Arginine is the signature residue of this site on an OB domain-containing protein from Thermofilum sp. It recurs in loops, strands and helices, placing positive charge among nonpolar valines and leucines.

Target sequence: MSVDVGRVHVRLLPREFEKIAVVDRGAVVDFELEIGPLTLKLRRVRVAGALTGVERRGSMVEALLSDGVSSARVRAWNQAADALLGLKQGEFVEVLGNLRVYRGELYVAASVVRRIGSEGFNAYVKLLERDRRVLSALHARKEESGPQPVPTR

Starting design, a 94-residue minibinder: SVDEFVNDEDDEGLTADDLYDKLKKLQIDMFKKGKTPTLDDAKKIVKYLEKKTKDNPNPAKVLFQLLINVVLFFDVSDDAYDYIMKVIYKLLDQ

Here is the predicted structure of the unmutated complex.
Amino acid sequence: MSVDVGRVHVRLLPREFEKIAVVDRGAVVDFELEIGPLTLKLRRVRVAGALTGVERRGSMVEALLSDGVSSARVRAWNQAADALLGLKQGEFVEVLGNLRVYRGELYVAASVVRRIGSEGFNAYVKLLERDRRVLSALHARKEESGPQPVPTR
Amino acid sequence: SVDEFVNDEDDEGLTADDLYDKLKKLQIDMFKKGKTPTLDDAKKIVKYLEKKTKDNPNPAKVLFQLLINVVLFFDVSDDAYDYIMKVIYKLLDQ
């Protein structure tokens, strides 16, 4: 079952990035993540973790965000690049951006960067868990309501 | 701010896409400022979206989709979350 959340910056953990399927459909590339019975079609994402591995390459800055299990790759330009360079290694950060793939490498093209601290990261995890309960609950209600339309009065 | 978002009543004929764009701009603004919608904020957002979707050809469907985005867009407090989810479930029962 597929759920299109294309207008939402879907909360992810770095460890989930290795589970994202990159589906090349020719003119477009799709990013899909399976969560139980749900398949999320990702585009806009948010990801949080401890900032590691910051490297400048010309006008681009590449960083890694770690959740202690795995790391997510983030690339940024302009103001977002400056924000990453202004942070210290090990600081907890949340970014908003779009999933991209370039030369086989999955990354987040970050548009907004925010320092959140370790307590902010713990809250981020709680919010992610809440998101998943929302999606699961809506999926379950759709399955129970399969028979069609409840008439209006 | 949420107050600015809901008091922009000069907007007429907003499409669903226009409302999504307004919500996204609000989300990004609050994200940069480290702000979280309160229960009162959530009530204002719901009331505004109900008003702005009333004349849509399928107002309940559009409102449902917008409120799902509010719950997933923002770091709403638990009481704001509960409030919005009650509205969402009410829409699903229609």
């Amino acid at each position: 079952m597929s759920v299109d959340v294309g207008r939402v910056h879907v909360r992810l953990l770095p460890r989930e990035f290795e589970k994202i399927a990159v589906v090349d459909r020719g003119a477009v590339v799709d990013f899909e993540l399976e969560i139980g019975p749900l398949t999320l079609k990702l585009r806009r994402v948010r990801v949080a973790g401890a900032l590691t591995g910051v490297e400048r390459r010309g006008s681009m800055v590449e960083a890694l965000l770690s959740d202690g299990v795995s790391s997510a790759r983030v690339r940024a330009w302009n103001q977002a690049a400056d924000a990453l360079l202004g942070l210290k290694q090990g600081e907890f950060v949340e970014v908003l951006g779009n999933l991209r793939v370039y030369r086989g490498e999955l990354y987040v093209a970050a548009s907004v960067v925010r320092r959140i601290g370790s307590e902010g990261f713990n809250a981020y995890v709680k919010l992610l868990e809440r998101d998943r309960r929302v999606l699961s609950a809506l999926h379950a209600r759709k399955e129970e309501s399969g028979p069609q339309p409840v008439p209006t009065r | 701010s949420v107050d600015e978002f809901v008091n922009d009543e000069d907007d007429e004929g907003l499409t669903a896409d226009d409302l999504y764009d307004k919500l996204k701009k609000l989300q990004i603004d609050m994200f940069k400022k480290g702000k979280t919608p309160t229960l009162d904020d959530a009530k204002k957002i719901v009331k505004y979206l109900e008003k702005k979707t009333k004349d849509n050809p399928n107002p309940a469907k559009v409102l449902f989709q917008l409120l799902i985005n509010v719950v997933l867009f923002f770091d709403v407090s638990d009481d704001a979350y509960d409030y919005i989810m009650k509205v969402i479930y009410k829409l699903l029962d229609q």

All structures and binding effects here come from computer modelling, not measurement. Each round makes mutations in the incumbent, the best binder so far.

## Round 1

What follows from Phe64Tyr and Leu72Lys, both in the binder's fourth helix?

Result: A large predicted loss, so the starting design stays. Tyr64 still rests against target Leu138. Lys72 gives up leucine's contacts with target Val8 and Asp131, instead touching Leu135 and making a backbone hydrogen bond to Arg11. A positive charge among so many arginines is the likelier culprit, though neither mutation is tested alone.

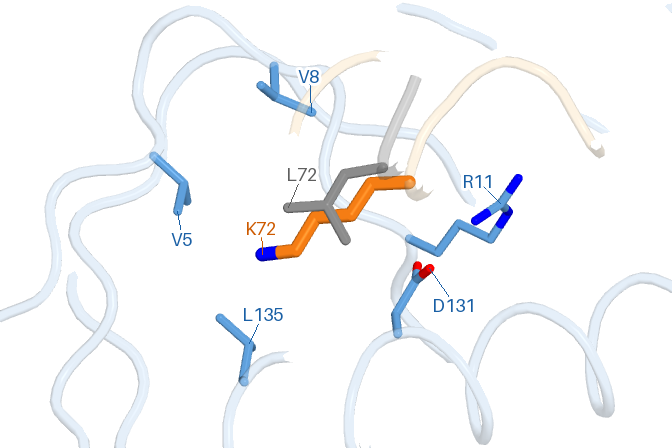
Leu72Lys, with the old side chain gray, the new one orange, and target Val8, Arg11, Asp131 and Leu135 blue. These views use one predicted model apiece and draw its polar contacts as dashes; the description keeps to bonds found in a majority of the models.

## Round 2

How does the binder respond to Phe31Trp in helix 2 and Phe73Leu in helix 4?

Result: Predicted affinity is about the same, and neither is kept. Like phenylalanine, Trp31 covers the target's strand patch of Glu94, Leu96, Val112 and Arg114, and it adds a hydrogen bond to Glu94. Leu73 retains target Val8 but loses Arg7. The patch seems to accept a larger ring.

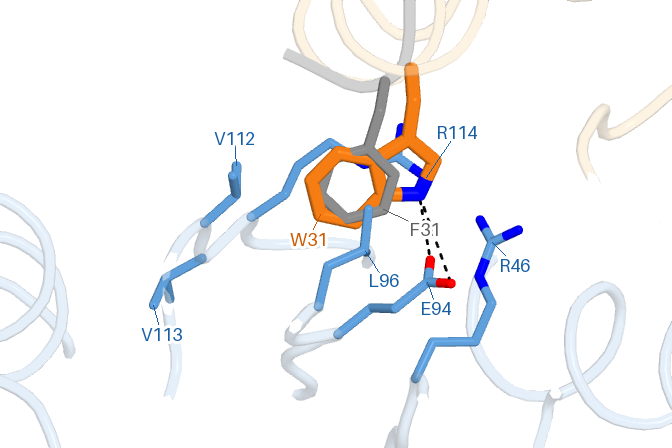
Phe31Trp with target Glu94, Leu96, Val112 and Arg114.

## Round 3

What do Asp17Glu and Phe31Met, both in helix 2, do?

Result: Predicted binding hardly changes, and the incumbent stands. Glu17 preserves the salt bridge to target Arg7. Met31 covers the same patch as phenylalanine and keeps the backbone hydrogen bond to target Arg114, suggesting that nonpolar bulk can serve without a ring.

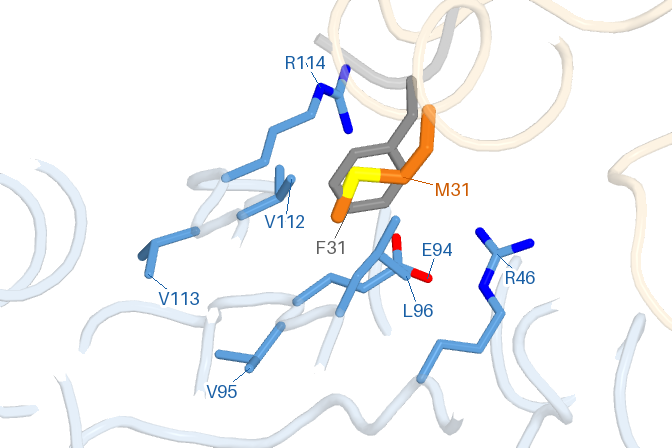
Phe31Met with target Glu94, Leu96, Val112 and Arg114.

## Round 4

How does Lys24Asp, also in helix 2, fare with Phe31His?

Result: This variant is predicted to bind far worse and is dropped. Asp24 turns a like-charge encounter with target Arg44 into a salt bridge. His31 hydrogen-bonds to target Arg46 and Arg114 but loses Val112. The new polar contacts apparently cannot make up for poorer nonpolar packing.

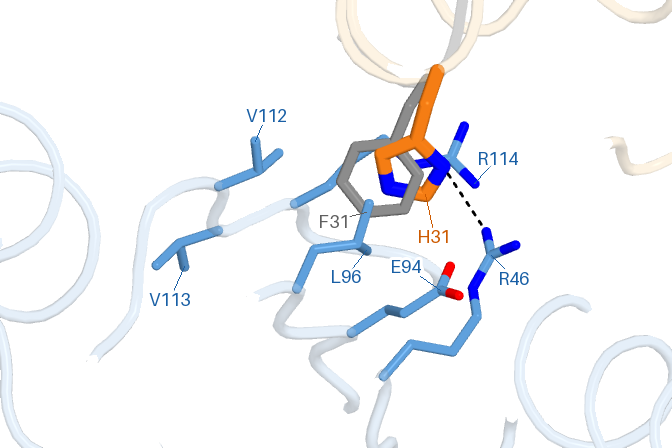
Phe31His with target Arg46, Leu96, Val112 and Arg114.

## Round 5

What happens when Phe31Gln joins Ile68Met in helix 4?

Result: Predicted affinity is lower, so neither carries forward. Met68 adds target Val3 and Val134 to isoleucine's contact with Leu138. Gln31, however, retains only Arg114 of the target's strand patch, which probably outweighs that extra packing.

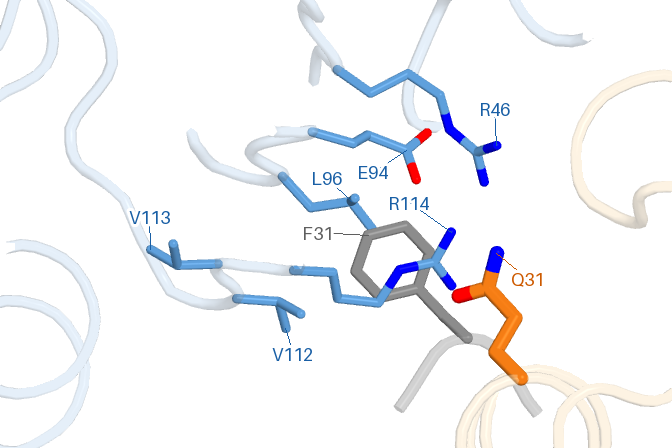
Phe31Gln with target Glu94, Leu96, Val112 and Arg114.

## Round 6

What is the effect of two glutamates, Lys24Glu and Phe31Glu?

Result: The predicted loss is large, and the incumbent remains. Glu24 only grazes target Arg44. Glu31 forms salt bridges with target Arg46 and Arg114 but loses phenylalanine's packing. Complementary charge seems a poor substitute for covering the patch.

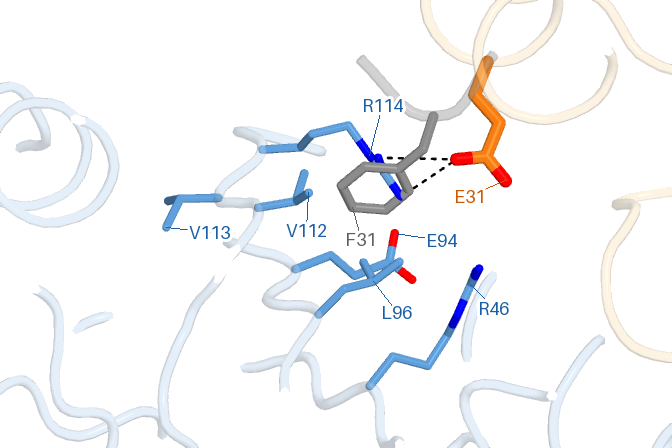
Phe31Glu with target Arg46, Leu96, Val112 and Arg114.

## Round 7

Where do Gln27Leu and Phe31Lys, a turn apart in helix 2, leave the design?

Result: Its predicted affinity is far lower, and both are discarded. Gln27 brushes target His9, Arg46 and Leu96, whereas Leu27 finds no lasting partner. Lys31 lies against only target Arg114, a like charge, so repulsion may compound the lost packing.

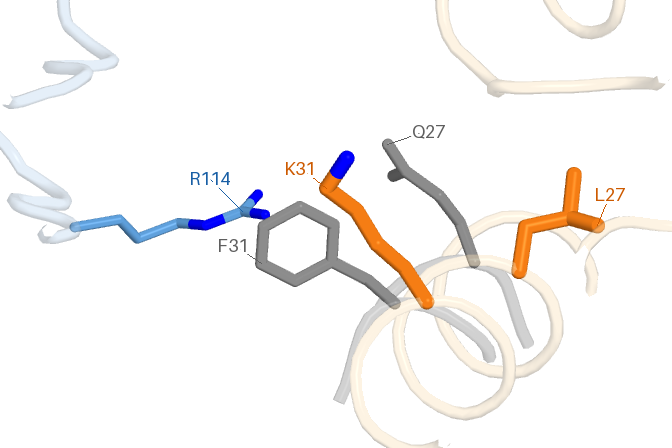
Phe31Lys and Gln27Leu with target Arg114, the old binder overlaid on the new pose.

## Round 8

How does Phe31Asp perform alongside Tyr81Asp in helix 5?

Result: A large predicted loss rules the pair out. The mutations remove the rings that cover the strand patch and target Arg130 and Val134. The binder cannot be placed reliably, so no new contacts can explain the outcome.

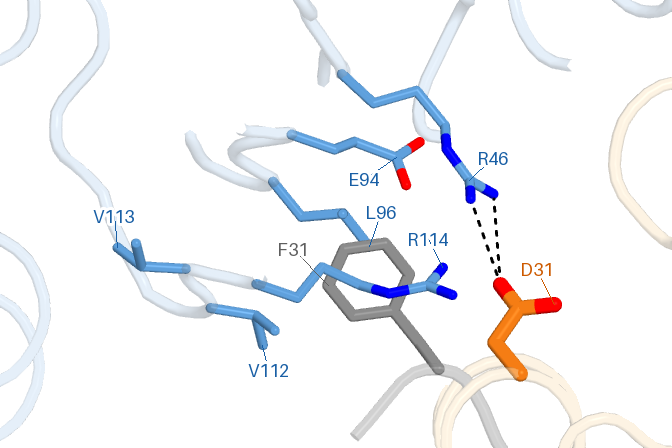
Phe31Asp with target Glu94, Leu96, Val112 and Arg114.

## Round 9

What comes of pairing Phe31Lys with Tyr89Glu in helix 5?

Result: The design is predicted to bind much worse and is set aside. Lys31 forms a salt bridge with target Glu94, but loses Val112 and sits near the positive Arg46 and Arg114. Glu89 gives up tyrosine's packing against target Arg141 without gaining a stable contact. Both mutations may contribute.

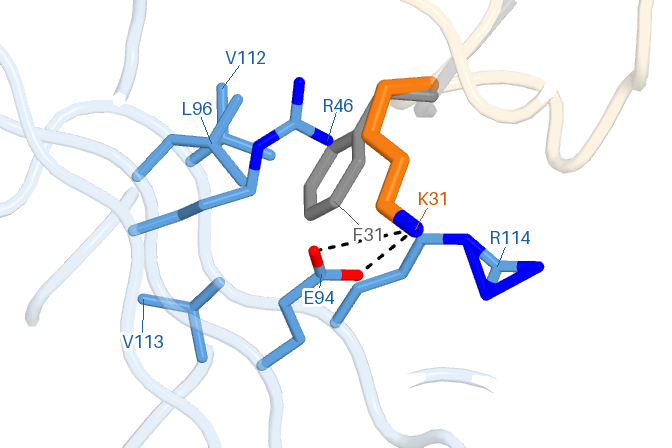
Phe31Lys with target Arg46, Glu94, Val112 and Arg114.

## Round 10

How do Tyr20Glu and Phe31Gln in helix 2 compare with the incumbent?

Result: Predicted affinity is much lower, and neither is retained. Glu20 trades packing against target Arg7 for a salt bridge to it. Gln31 merely skims target Leu96, again pointing to the uncovered patch as a likely cost.

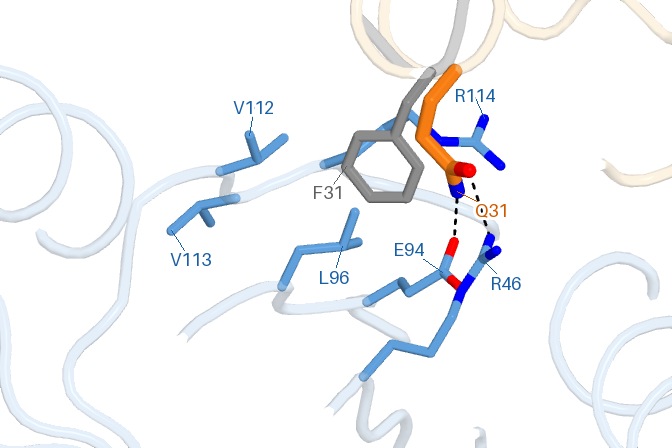
Phe31Gln with target Arg46, Leu96, Val112 and Arg114.

## Round 11

What does Phe31Arg do together with Asn69Leu in helix 4?

Result: They bring a large predicted loss, leaving the incumbent in place. Arg31 loses the packing and lies near target Arg46 and Arg114, while position 69 switches from target Val8 to Val3. The binder shifts, perhaps through charge repulsion, and loses backbone hydrogen bonds to target Arg11 and Arg46.

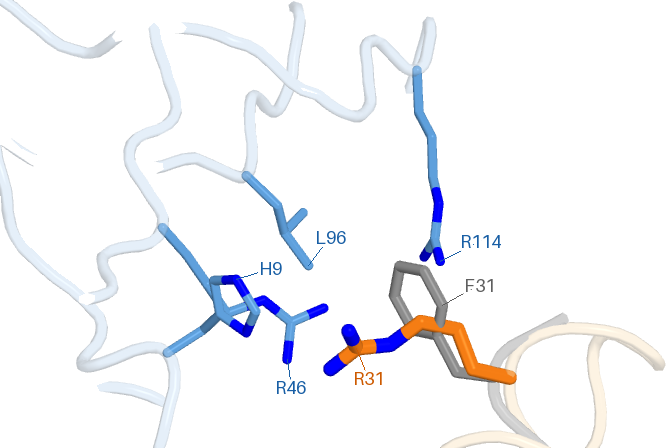
Phe31Arg with target His9, Arg46, Leu96 and Arg114, the old binder overlaid on the new pose.

## Round 12

What is the outcome of Phe31Asp with Asn69Gly?

Result: The variant is predicted to bind far worse and goes no further. It replaces the side chains that meet the strand patch and target Val8, but its modelled position is too uncertain to explain the loss through contacts.

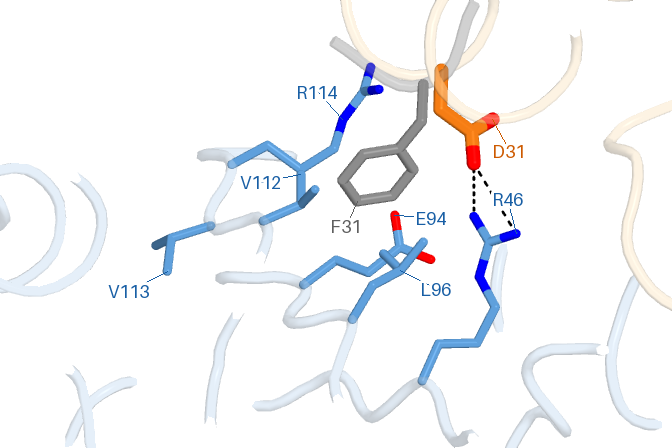
Phe31Asp with target Arg46, Leu96, Val112 and Arg114.

## Round 13

How does Phe31Asp fare with Met85Ala in helix 5?

Result: Predicted affinity falls sharply, and the incumbent holds. Ala85 still touches target Val134, as methionine does. Asp31 exchanges its predecessor's packing for a salt bridge with target Arg114, plausibly the more costly change.

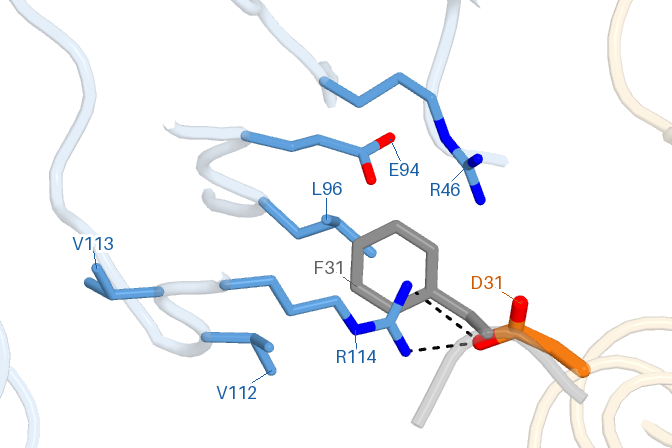
Phe31Asp with target Glu94, Leu96, Val112 and Arg114.

## Round 14

What follows from Asp75Asn, in the loop after helix 4, and Tyr81Phe?

Result: A predicted gain makes this the new incumbent. Asp75 has salt bridges to target Arg11, Arg46 and Arg114, but sits near the negative Glu94. Neutral Asn75 hydrogen-bonds to target Arg11 and still touches Leu127. Phe81 keeps tyrosine's contacts with target Arg130 and Val134. Relief of repulsion may help, as may the less polar ring, but their shares cannot be separated.

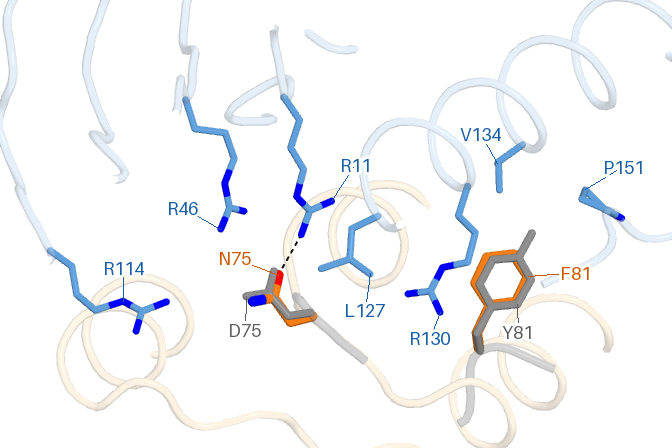
Asp75Asn and Tyr81Phe with target Arg11, Leu127, Arg130 and Val134.

## Round 15

With Asn75 and Phe81 in place, what do Asn69Tyr and Phe73Ser do?

Result: The design is predicted to bind better and becomes the incumbent. Tyr69 replaces a hydrogen bond to the backbone of target Arg7 with packing against that residue, and keeps Val8. Ser73 retains a backbone hydrogen bond to target Arg46, but loses one to Arg11 and the packing against His9, Arg46 and Leu96. The new ring may more than repay the lost one, though the contacts do not settle this.

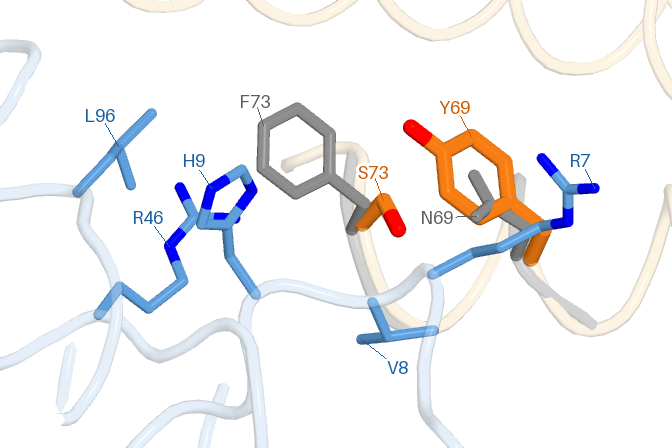
Phe73Ser and Asn69Tyr with target Arg7, Val8, His9, Arg46 and Leu96.

## Round 16

What happens with Ile28Gln in helix 2 and Asp78Thr in helix 5?

Result: Predicted affinity stays about level, and neither is adopted. Position 28 makes only glancing contact either way. Thr78 loses aspartate's salt bridge to target Arg130 and its contact with Arg153. These may be dispensable, or offset by contacts gained elsewhere with target Val3 and Asp4.

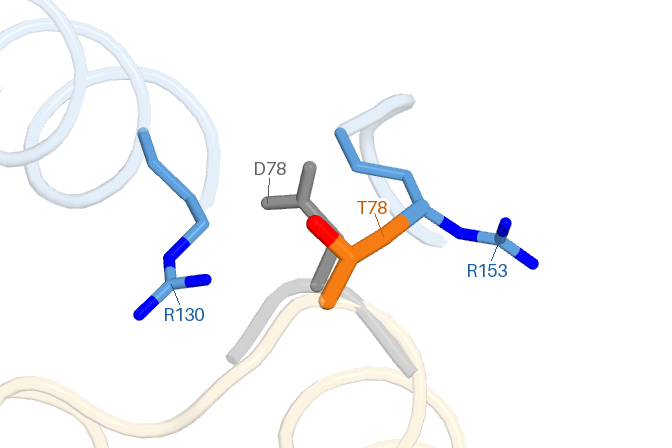
Asp78Thr with target Arg130 and Arg153.

## What the target wants

The best design comes from round 15. It carries Asn69Tyr, Phe73Ser, Asp75Asn and Tyr81Phe, and is predicted to bind far better than the start, with a confidently modelled interface.

Final sequence: SVDEFVNDEDDEGLTADDLYDKLKKLQIDMFKKGKTPTLDDAKKIVKYLEKKTKDNPNPAKVLFQLLIYVVLSFNVSDDAFDYIMKVIYKLLDQ

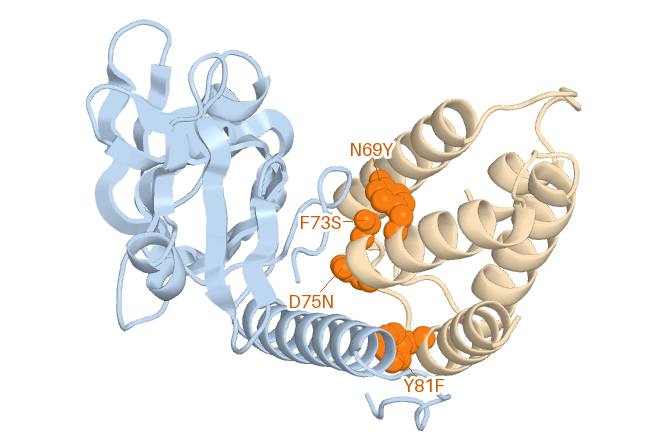
The final complex, with the target pale blue, the binder pale orange and the mutated side chains as orange spheres.

The predictions favor a large nonpolar side chain at binder position 31, covering target Glu94, Leu96, Val112 and Arg114. Phenylalanine, tryptophan and methionine all appear to fit. Every polar or charged replacement accompanies a predicted loss, though always alongside a second mutation.

They also favor binder Tyr69 against target Arg7 and Val8, paired with a small Ser73, and neutral Asn75 paired with Phe81. Binder Ile68, Leu72, Phe81 and Met85 supply nonpolar packing along the target helix bearing Val134 and Leu138, while binder Tyr89 and Leu92 lie against target Arg141. Binder Asp17, Asp78, Asp82 and Asp93 pair with target arginines, although Asp78 seems replaceable.

The predictions argue against positive charge at binder position 31, and possibly 72, and against trading packed rings for salt bridges. Even on this arginine-rich surface, they favor keeping the nonpolar patches covered.